# Fitting an antibody around a lysine on a Cro/CI regulator

A lysine stands out in this binding site, flanked by a tryptophan and a tyrosine on a helix that continues into a patch of leucines and alanines. It belongs to our target, a Cro/CI family transcriptional regulator from Enterobacterales, and the binder is an antibody Fv. All structures and outcomes here are computed, not measured in an experiment.

Target: MRKTTVIKHFRGTVATATALNVSKSTVSLWGDVIPWKYALLIAAATAGSVPFNWKDYPELTPVFKPQQRTSKRG

Starting design: VH: EVQLVQSGAEVKKPGASVKVSCKASGINFKLRFFHWVRQAPGQGLEWIGYIVPLGSYKTYRRKFQGRVTMTADTSTSTVYMELSSLRSEDTAVYYCARDDMDFVVDERREYWGQGTLVTVSS VL: DVQVTQSPSSLSASVGDRVTITCRSSQSLLYYDDNYGLSWYLHKPGKAPQLLIYEASKRASGVPDRFSGSGSGTDFTLTISSLQPEDFATYYCQQDYGAPPTFGQGTKVEIK

Binder residues are marked heavy or light and numbered sequentially along each chain, not by an antibody scheme. At the start, heavy Asp99 and light Asp96 form salt bridges with target Lys37, while heavy Phe33 rests against target Trp36, Lys37, Leu40 and Leu41. Each round modifies the running best and is compared with it.

## Round 1: heavy phenylalanine 103 to serine, light tyrosine 31 to tryptophan

Problem: What if CDR-H3 loses a ring and CDR-L1 gets a larger one?

Solution: The modelled interface improves, and both substitutions are kept. Heavy Ser103 gives up packing against target Thr26 and Leu29 but retains the backbone hydrogen bond to Thr26. Light Trp31 lies against target Pro35, whereas the tyrosine only grazed Trp36. A like-charge approach between heavy Arg108 and target Lys37 also disappears. Either substitution could be responsible.

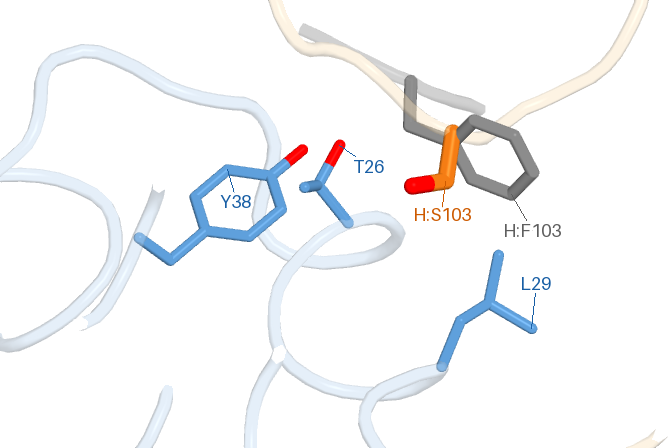
Heavy phenylalanine 103 (gray) to serine (orange), with target Thr26, Leu29 and Tyr38 in blue. Each close-up shows one of several predicted models, with close polar atoms joined by dashes; a bond that most other predictions lack is treated as absent in the text.

## Round 2: heavy arginine 32 to valine

Problem: How does a short, nonpolar side chain fare here in CDR-H1?

Solution: It is predicted to bind far worse and is dropped. Heavy Arg32 hydrogen-bonds to the backbone of target Leu20 and Asn21, which valine's side chain cannot do. That is a plausible cause, although the variant cannot be placed reliably.

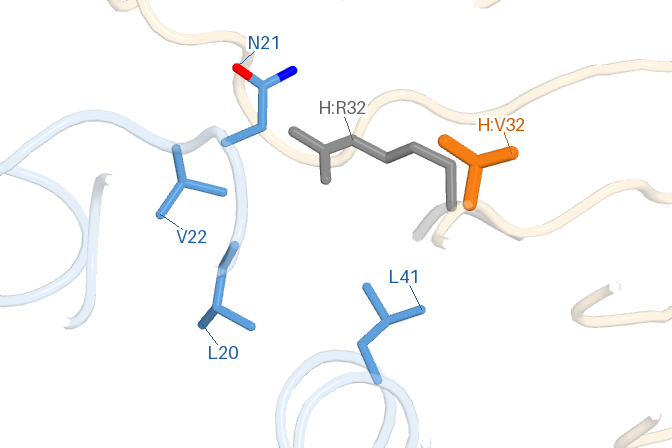
Heavy arginine 32 to valine, with target Leu20, Asn21 and Val22.

## Round 3: heavy tyrosine 50 to leucine, heavy valine 104 to histidine

Problem: What follows from removing a ring in CDR-H2 and adding one in CDR-H3?

Solution: The modelled interface deteriorates sharply, so neither stays. Heavy Tyr50 reaches target Trp36, Leu40 and Phe64, while leucine reaches only Trp36. Heavy residue 104 skims the target either way, making the lost aromatic packing the likelier cause.

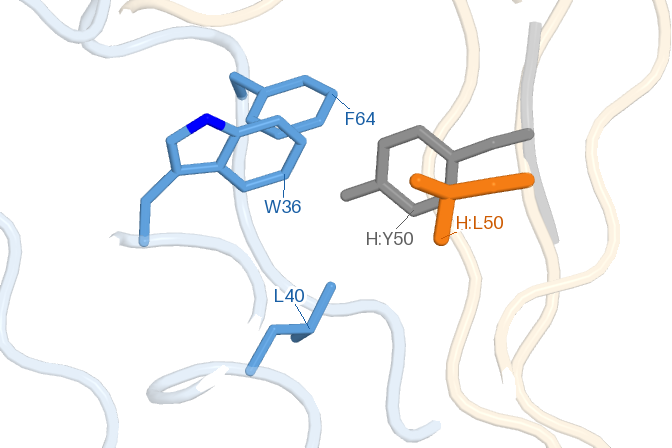
Heavy tyrosine 50 to leucine, with target Trp36, Leu40 and Phe64.

## Round 4: heavy leucine 31 to glutamate, heavy tyrosine 50 to valine

Problem: How does a charge in CDR-H1 combine with a smaller CDR-H2 residue?

Solution: The pair is computed to be highly unfavorable and is discarded. Heavy Leu31 nestles among target Leu20, Leu41 and Ala45, a nonpolar patch ill suited to glutamate, which merely brushes Leu41. Heavy Val50 loses the tyrosine's contacts, the pose shifts, and heavy Asn28 lets go of target Asn21.

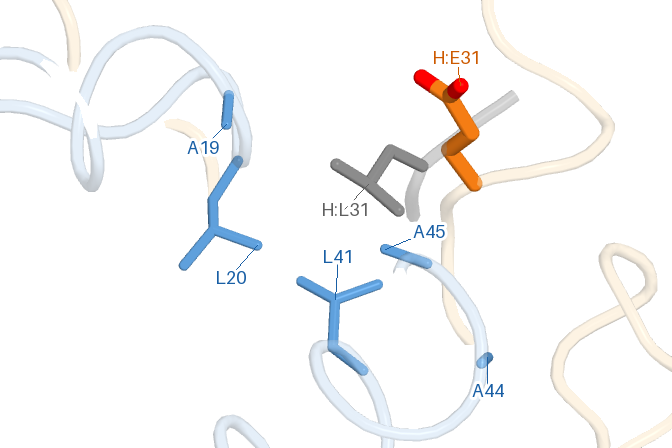
Heavy leucine 31 to glutamate, with target Leu20, Leu41 and Ala45.

## Round 5: heavy methionine 101 to lysine

Problem: What does a positive charge do at this CDR-H3 position?

Solution: It is predicted to be strongly deleterious, and methionine stays. Heavy Met101 lies across target Lys37, Tyr38 and Leu41, its backbone hydrogen-bonded to Tyr38. The variant has no trustworthy pose, but burying another positive charge beside target Lys37 is probably costly.

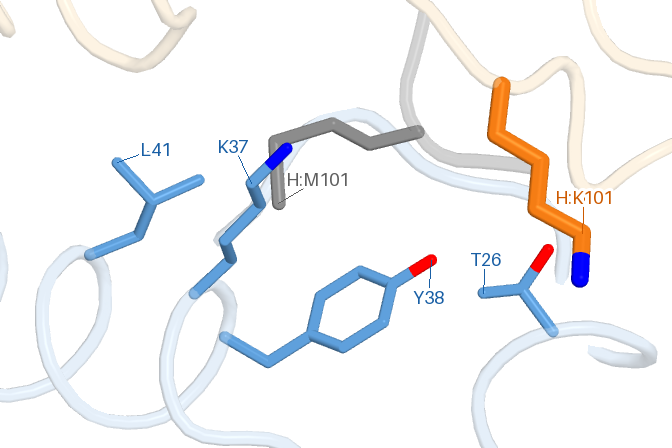
Heavy methionine 101 to lysine, overlaid on the earlier pose, with target Lys37, Tyr38 and Leu41.

## Round 6: heavy leucine 31 to phenylalanine

Problem: What about a larger hydrophobic residue in CDR-H1?

Solution: Predicted binding is much worse, so leucine remains. The rigid ring may not fit leucine's place among target Leu20, Leu41 and Ala45, though there is no dependable structure to confirm this.

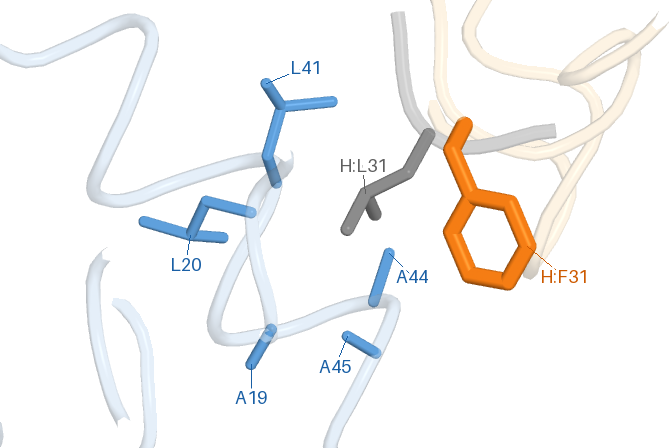
Heavy leucine 31 to phenylalanine, with target Leu20, Leu41 and Ala45.

## Round 7: light proline 100 to leucine

Problem: How does CDR-L3 respond to replacing a proline?

Solution: The substitution is computed to be favorable and joins the running best. The contacts do not explain why. Light Pro100 touches target Val63, while leucine finds no stable partner. Heavy Leu31 also loses target Leu20, and heavy Tyr50 loses target Leu40.

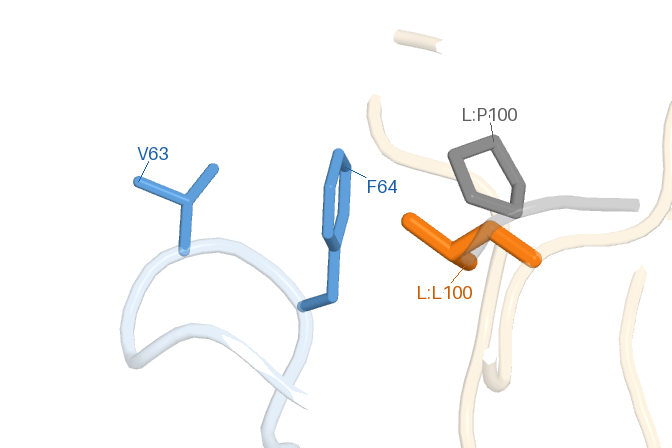
Light proline 100 to leucine, with target Val63 and Phe64.

## Round 8: heavy arginine 32 to glutamine, light tyrosine 32 to serine

Problem: What do smaller polar residues do in CDR-H1 and CDR-L1?

Solution: The modelled interface deteriorates greatly, and both are rejected. Heavy Gln32 lacks arginine's hydrogen bonds to the backbone of target Leu20 and Asn21, perhaps because it is shorter. Light Ser32 loses the ring's packing against target Tyr57, and heavy Asn28 stops hydrogen-bonding to target Asn21. Any of these losses could contribute.

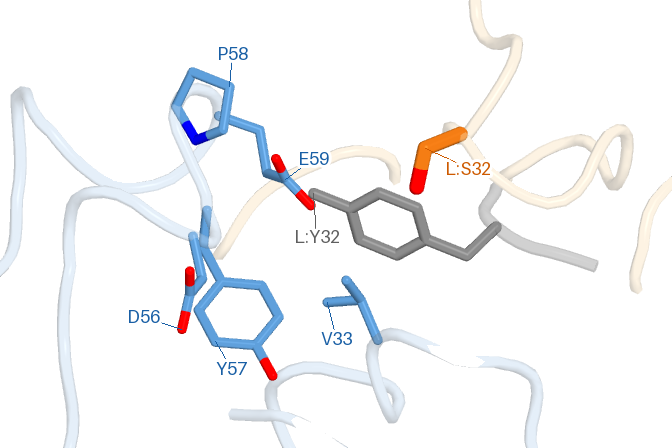
Light tyrosine 32 to serine, with target Tyr57, Pro58 and Glu59.

## Round 9: heavy leucine 31 to isoleucine, heavy tyrosine 50 to proline

Problem: What comes of different branching in CDR-H1 plus a proline in CDR-H2?

Solution: This variant is predicted to bind far worse and is set aside. The pose shifts, heavy Ile31 trades target Leu41 and Ala45 for Leu20, and heavy Pro50 loses target Trp36. Proline may also distort the backbone, so isoleucine's own effect is unclear.

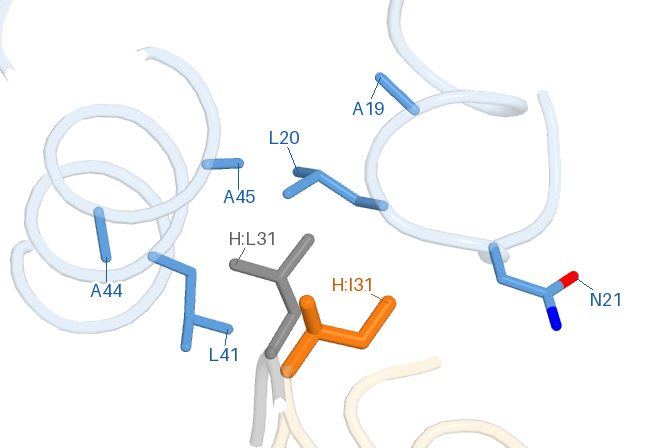
Heavy leucine 31 to isoleucine, with target Leu20, Leu41 and Ala45.

## Round 10: heavy tyrosine 57 to asparagine, light aspartate 33 to isoleucine

Problem: What if CDR-H2 sheds a ring and CDR-L1 a charge?

Solution: The pair is predicted to be about neutral, and the running best stands. Heavy Asn57 keeps target Leu40 but loses Ala44 and Arg69, suggesting those contacts are dispensable. Light residue 33 goes from glancing contact with target Leu29, Trp30 and Gly31 to nothing consistent.

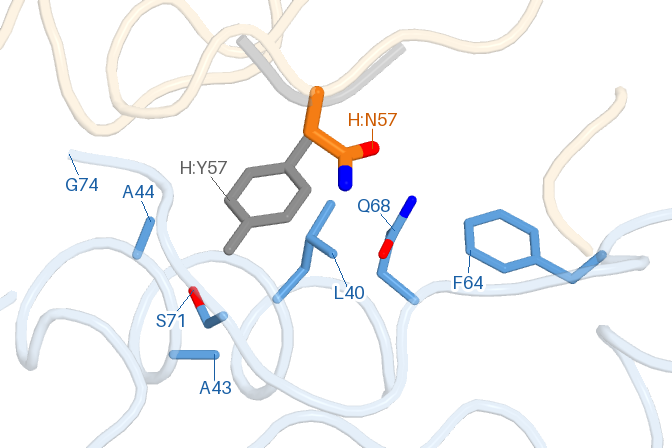
Heavy tyrosine 57 to asparagine, with target Leu40, Ala43 and Ala44.

## Round 11: heavy asparagine 28 to alanine, heavy valine 104 to leucine

Problem: How does trimming a CDR-H1 residue combine with extending one in CDR-H3?

Solution: Predicted binding hardly changes, and neither is adopted. Heavy Ala28 still touches target Asn21 without the hydrogen bond, while heavy Leu104 loosens the contact with target Ser25. Gains elsewhere, including heavy Leu31 against target Leu20 and Ala44, may compensate.

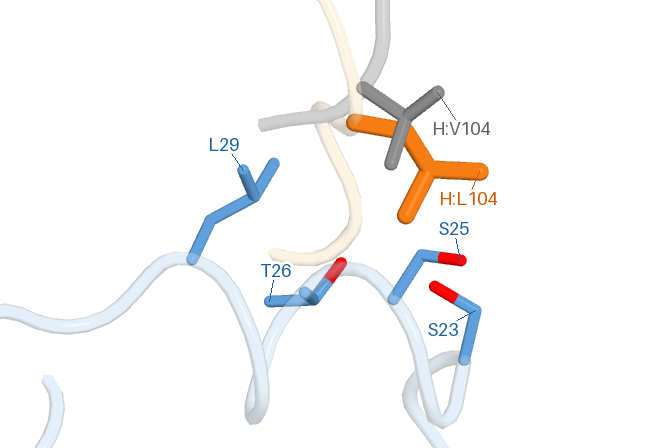
Heavy valine 104 to leucine, with target Ser23, Ser25 and Thr26.

## Round 12: light tyrosine 97 to valine

Problem: What happens when this CDR-L3 aromatic becomes small and branched?

Solution: The substitution is predicted to be deleterious, so tyrosine stays. Its ring lies along target Glu59, whereas valine only grazes Glu59 and Leu60. The lost reach apparently outweighs packing regained by heavy Leu31 and Tyr50.

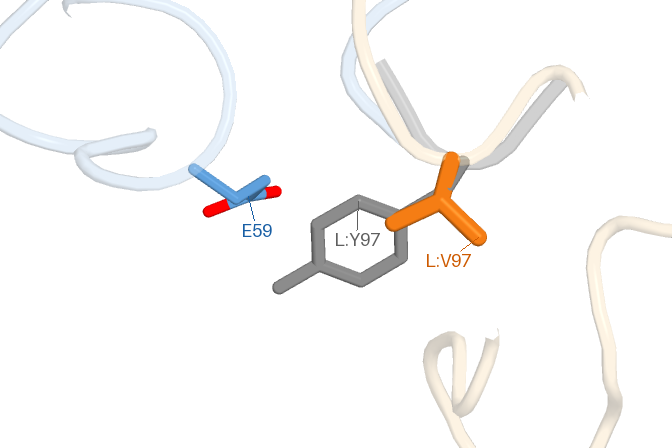
Light tyrosine 97 to valine, with target Glu59.

## Round 13: heavy arginine 32 to glutamine, heavy tyrosine 57 to leucine

Problem: How does the CDR-H1 glutamine fare alongside a CDR-H2 substitution?

Solution: The combination is computed to be very unfavorable and is dropped. Heavy Gln32 again loses the bonds to the target backbone. Heavy Leu57 keeps only target Leu40, as asparagine did in the neutral round 10, so suspicion falls mainly on losing arginine.

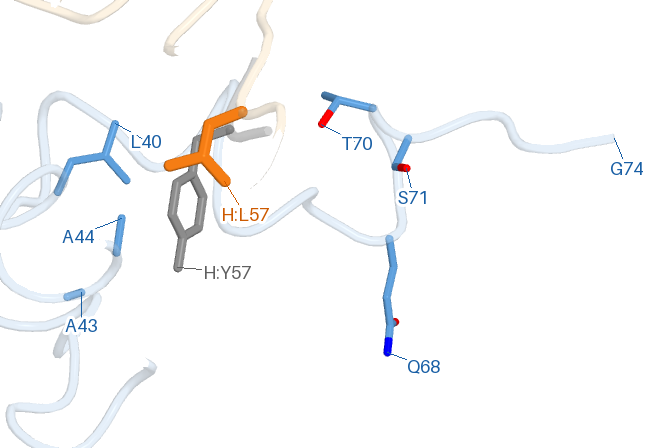
Heavy tyrosine 57 to leucine, with target Leu40, Ala43 and Ala44.

## Round 14: heavy serine 56 to threonine, light alanine 99 to tyrosine

Problem: What does added bulk do in CDR-H2 and CDR-L3?

Solution: The design is predicted to bind worse, and neither is kept. Heavy residue 56 has no persistent contact in either form. Light Ala99 sits against target Trp36, while tyrosine meets Glu59 instead, possibly because its ring cannot fit the original space.

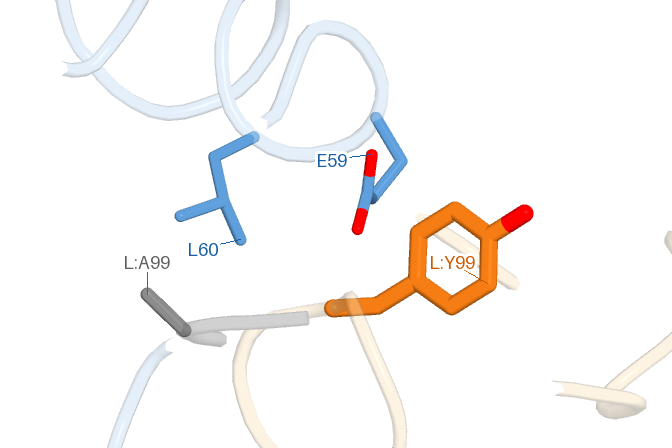
Light alanine 99 to tyrosine, with the earlier binder overlaid on the new pose beside target Glu59 and Leu60.

## Round 15: heavy aspartate 106 to glycine, heavy glutamate 107 to alanine

Problem: What if two acidic CDR-H3 residues become small and neutral?

Solution: Together they are predicted to be beneficial, and both are kept. Heavy Asp106 had no lasting contact, and heavy Glu107 only brushed target Ser23. In a shifted pose, the backbone of heavy Gly106 hydrogen-bonds to target Lys37, which heavy Ala107 skims. Heavy Ser103 switches its backbone hydrogen bond from target Thr26 to Tyr38. Glycine's flexibility may allow this rearrangement, but neither substitution is tested alone.

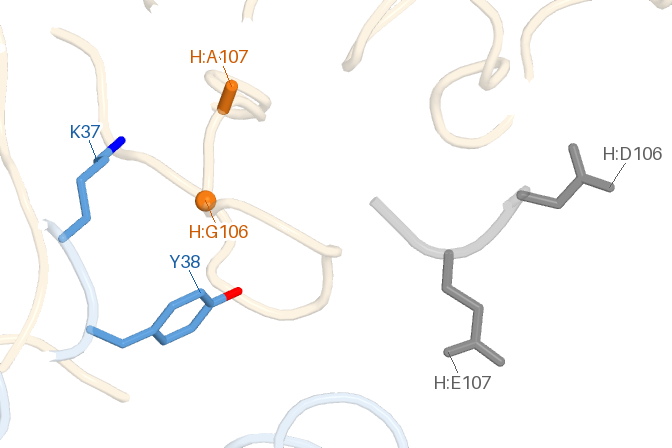
Heavy aspartate 106 to glycine and glutamate 107 to alanine, with the earlier binder overlaid on the new pose beside target Lys37 and Tyr38.

## The substitutions together

The best design carries the substitutions from rounds 1, 7 and 15. It is predicted to bind far better than the start, with a confidently modelled interface.

Final design: VH: EVQLVQSGAEVKKPGASVKVSCKASGINFKLRFFHWVRQAPGQGLEWIGYIVPLGSYKTYRRKFQGRVTMTADTSTSTVYMELSSLRSEDTAVYYCARDDMDSVVGARREYWGQGTLVTVSS VL: DVQVTQSPSSLSASVGDRVTITCRSSQSLLWYDDNYGLSWYLHKPGKAPQLLIYEASKRASGVPDRFSGSGSGTDFTLTISSLQPEDFATYYCQQDYGALPTFGQGTKVEIK

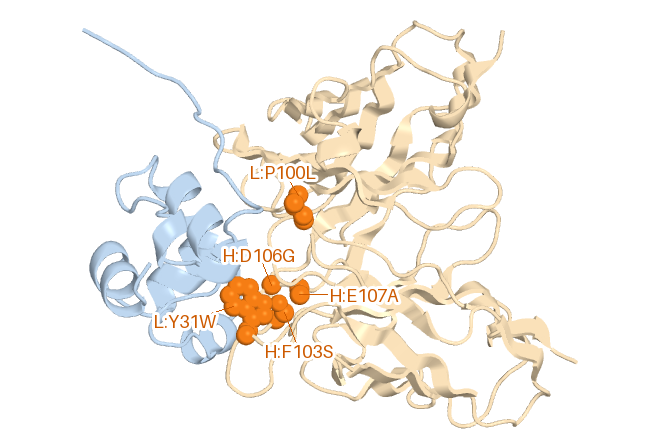
The final complex, with the target pale blue, the binder pale orange and side chains that differ from the start as orange spheres.

## What this target wants

The predictions favor surrounding target Lys37 with salt bridges from heavy Asp99 and light Asp96 and nonpolar packing from heavy Phe33 and Met101, though only the methionine is varied here. Nearby, they favor leucine at heavy 31 against the hydrophobic patch, arginine at heavy 32 to reach the target backbone, and tyrosine at heavy 50 against target Trp36 and Leu40.

On the light chain, they favor an aromatic at 97 along target Glu59 and, for unclear reasons, leucine at 100. Paired substitutions also support tryptophan at light 31, alanine at light 99, and small, neutral residues at heavy 103, 106 and 107, where the loop hydrogen-bonds to target Lys37 and Tyr38.

Heavy 28 and 57 appear more tolerant. The predictions argue against charge or an aromatic ring at heavy 31, shorter side chains at heavy 32, heavy 50 or light 97, bulk at light 99, and a lysine at heavy 101 beside the target's own.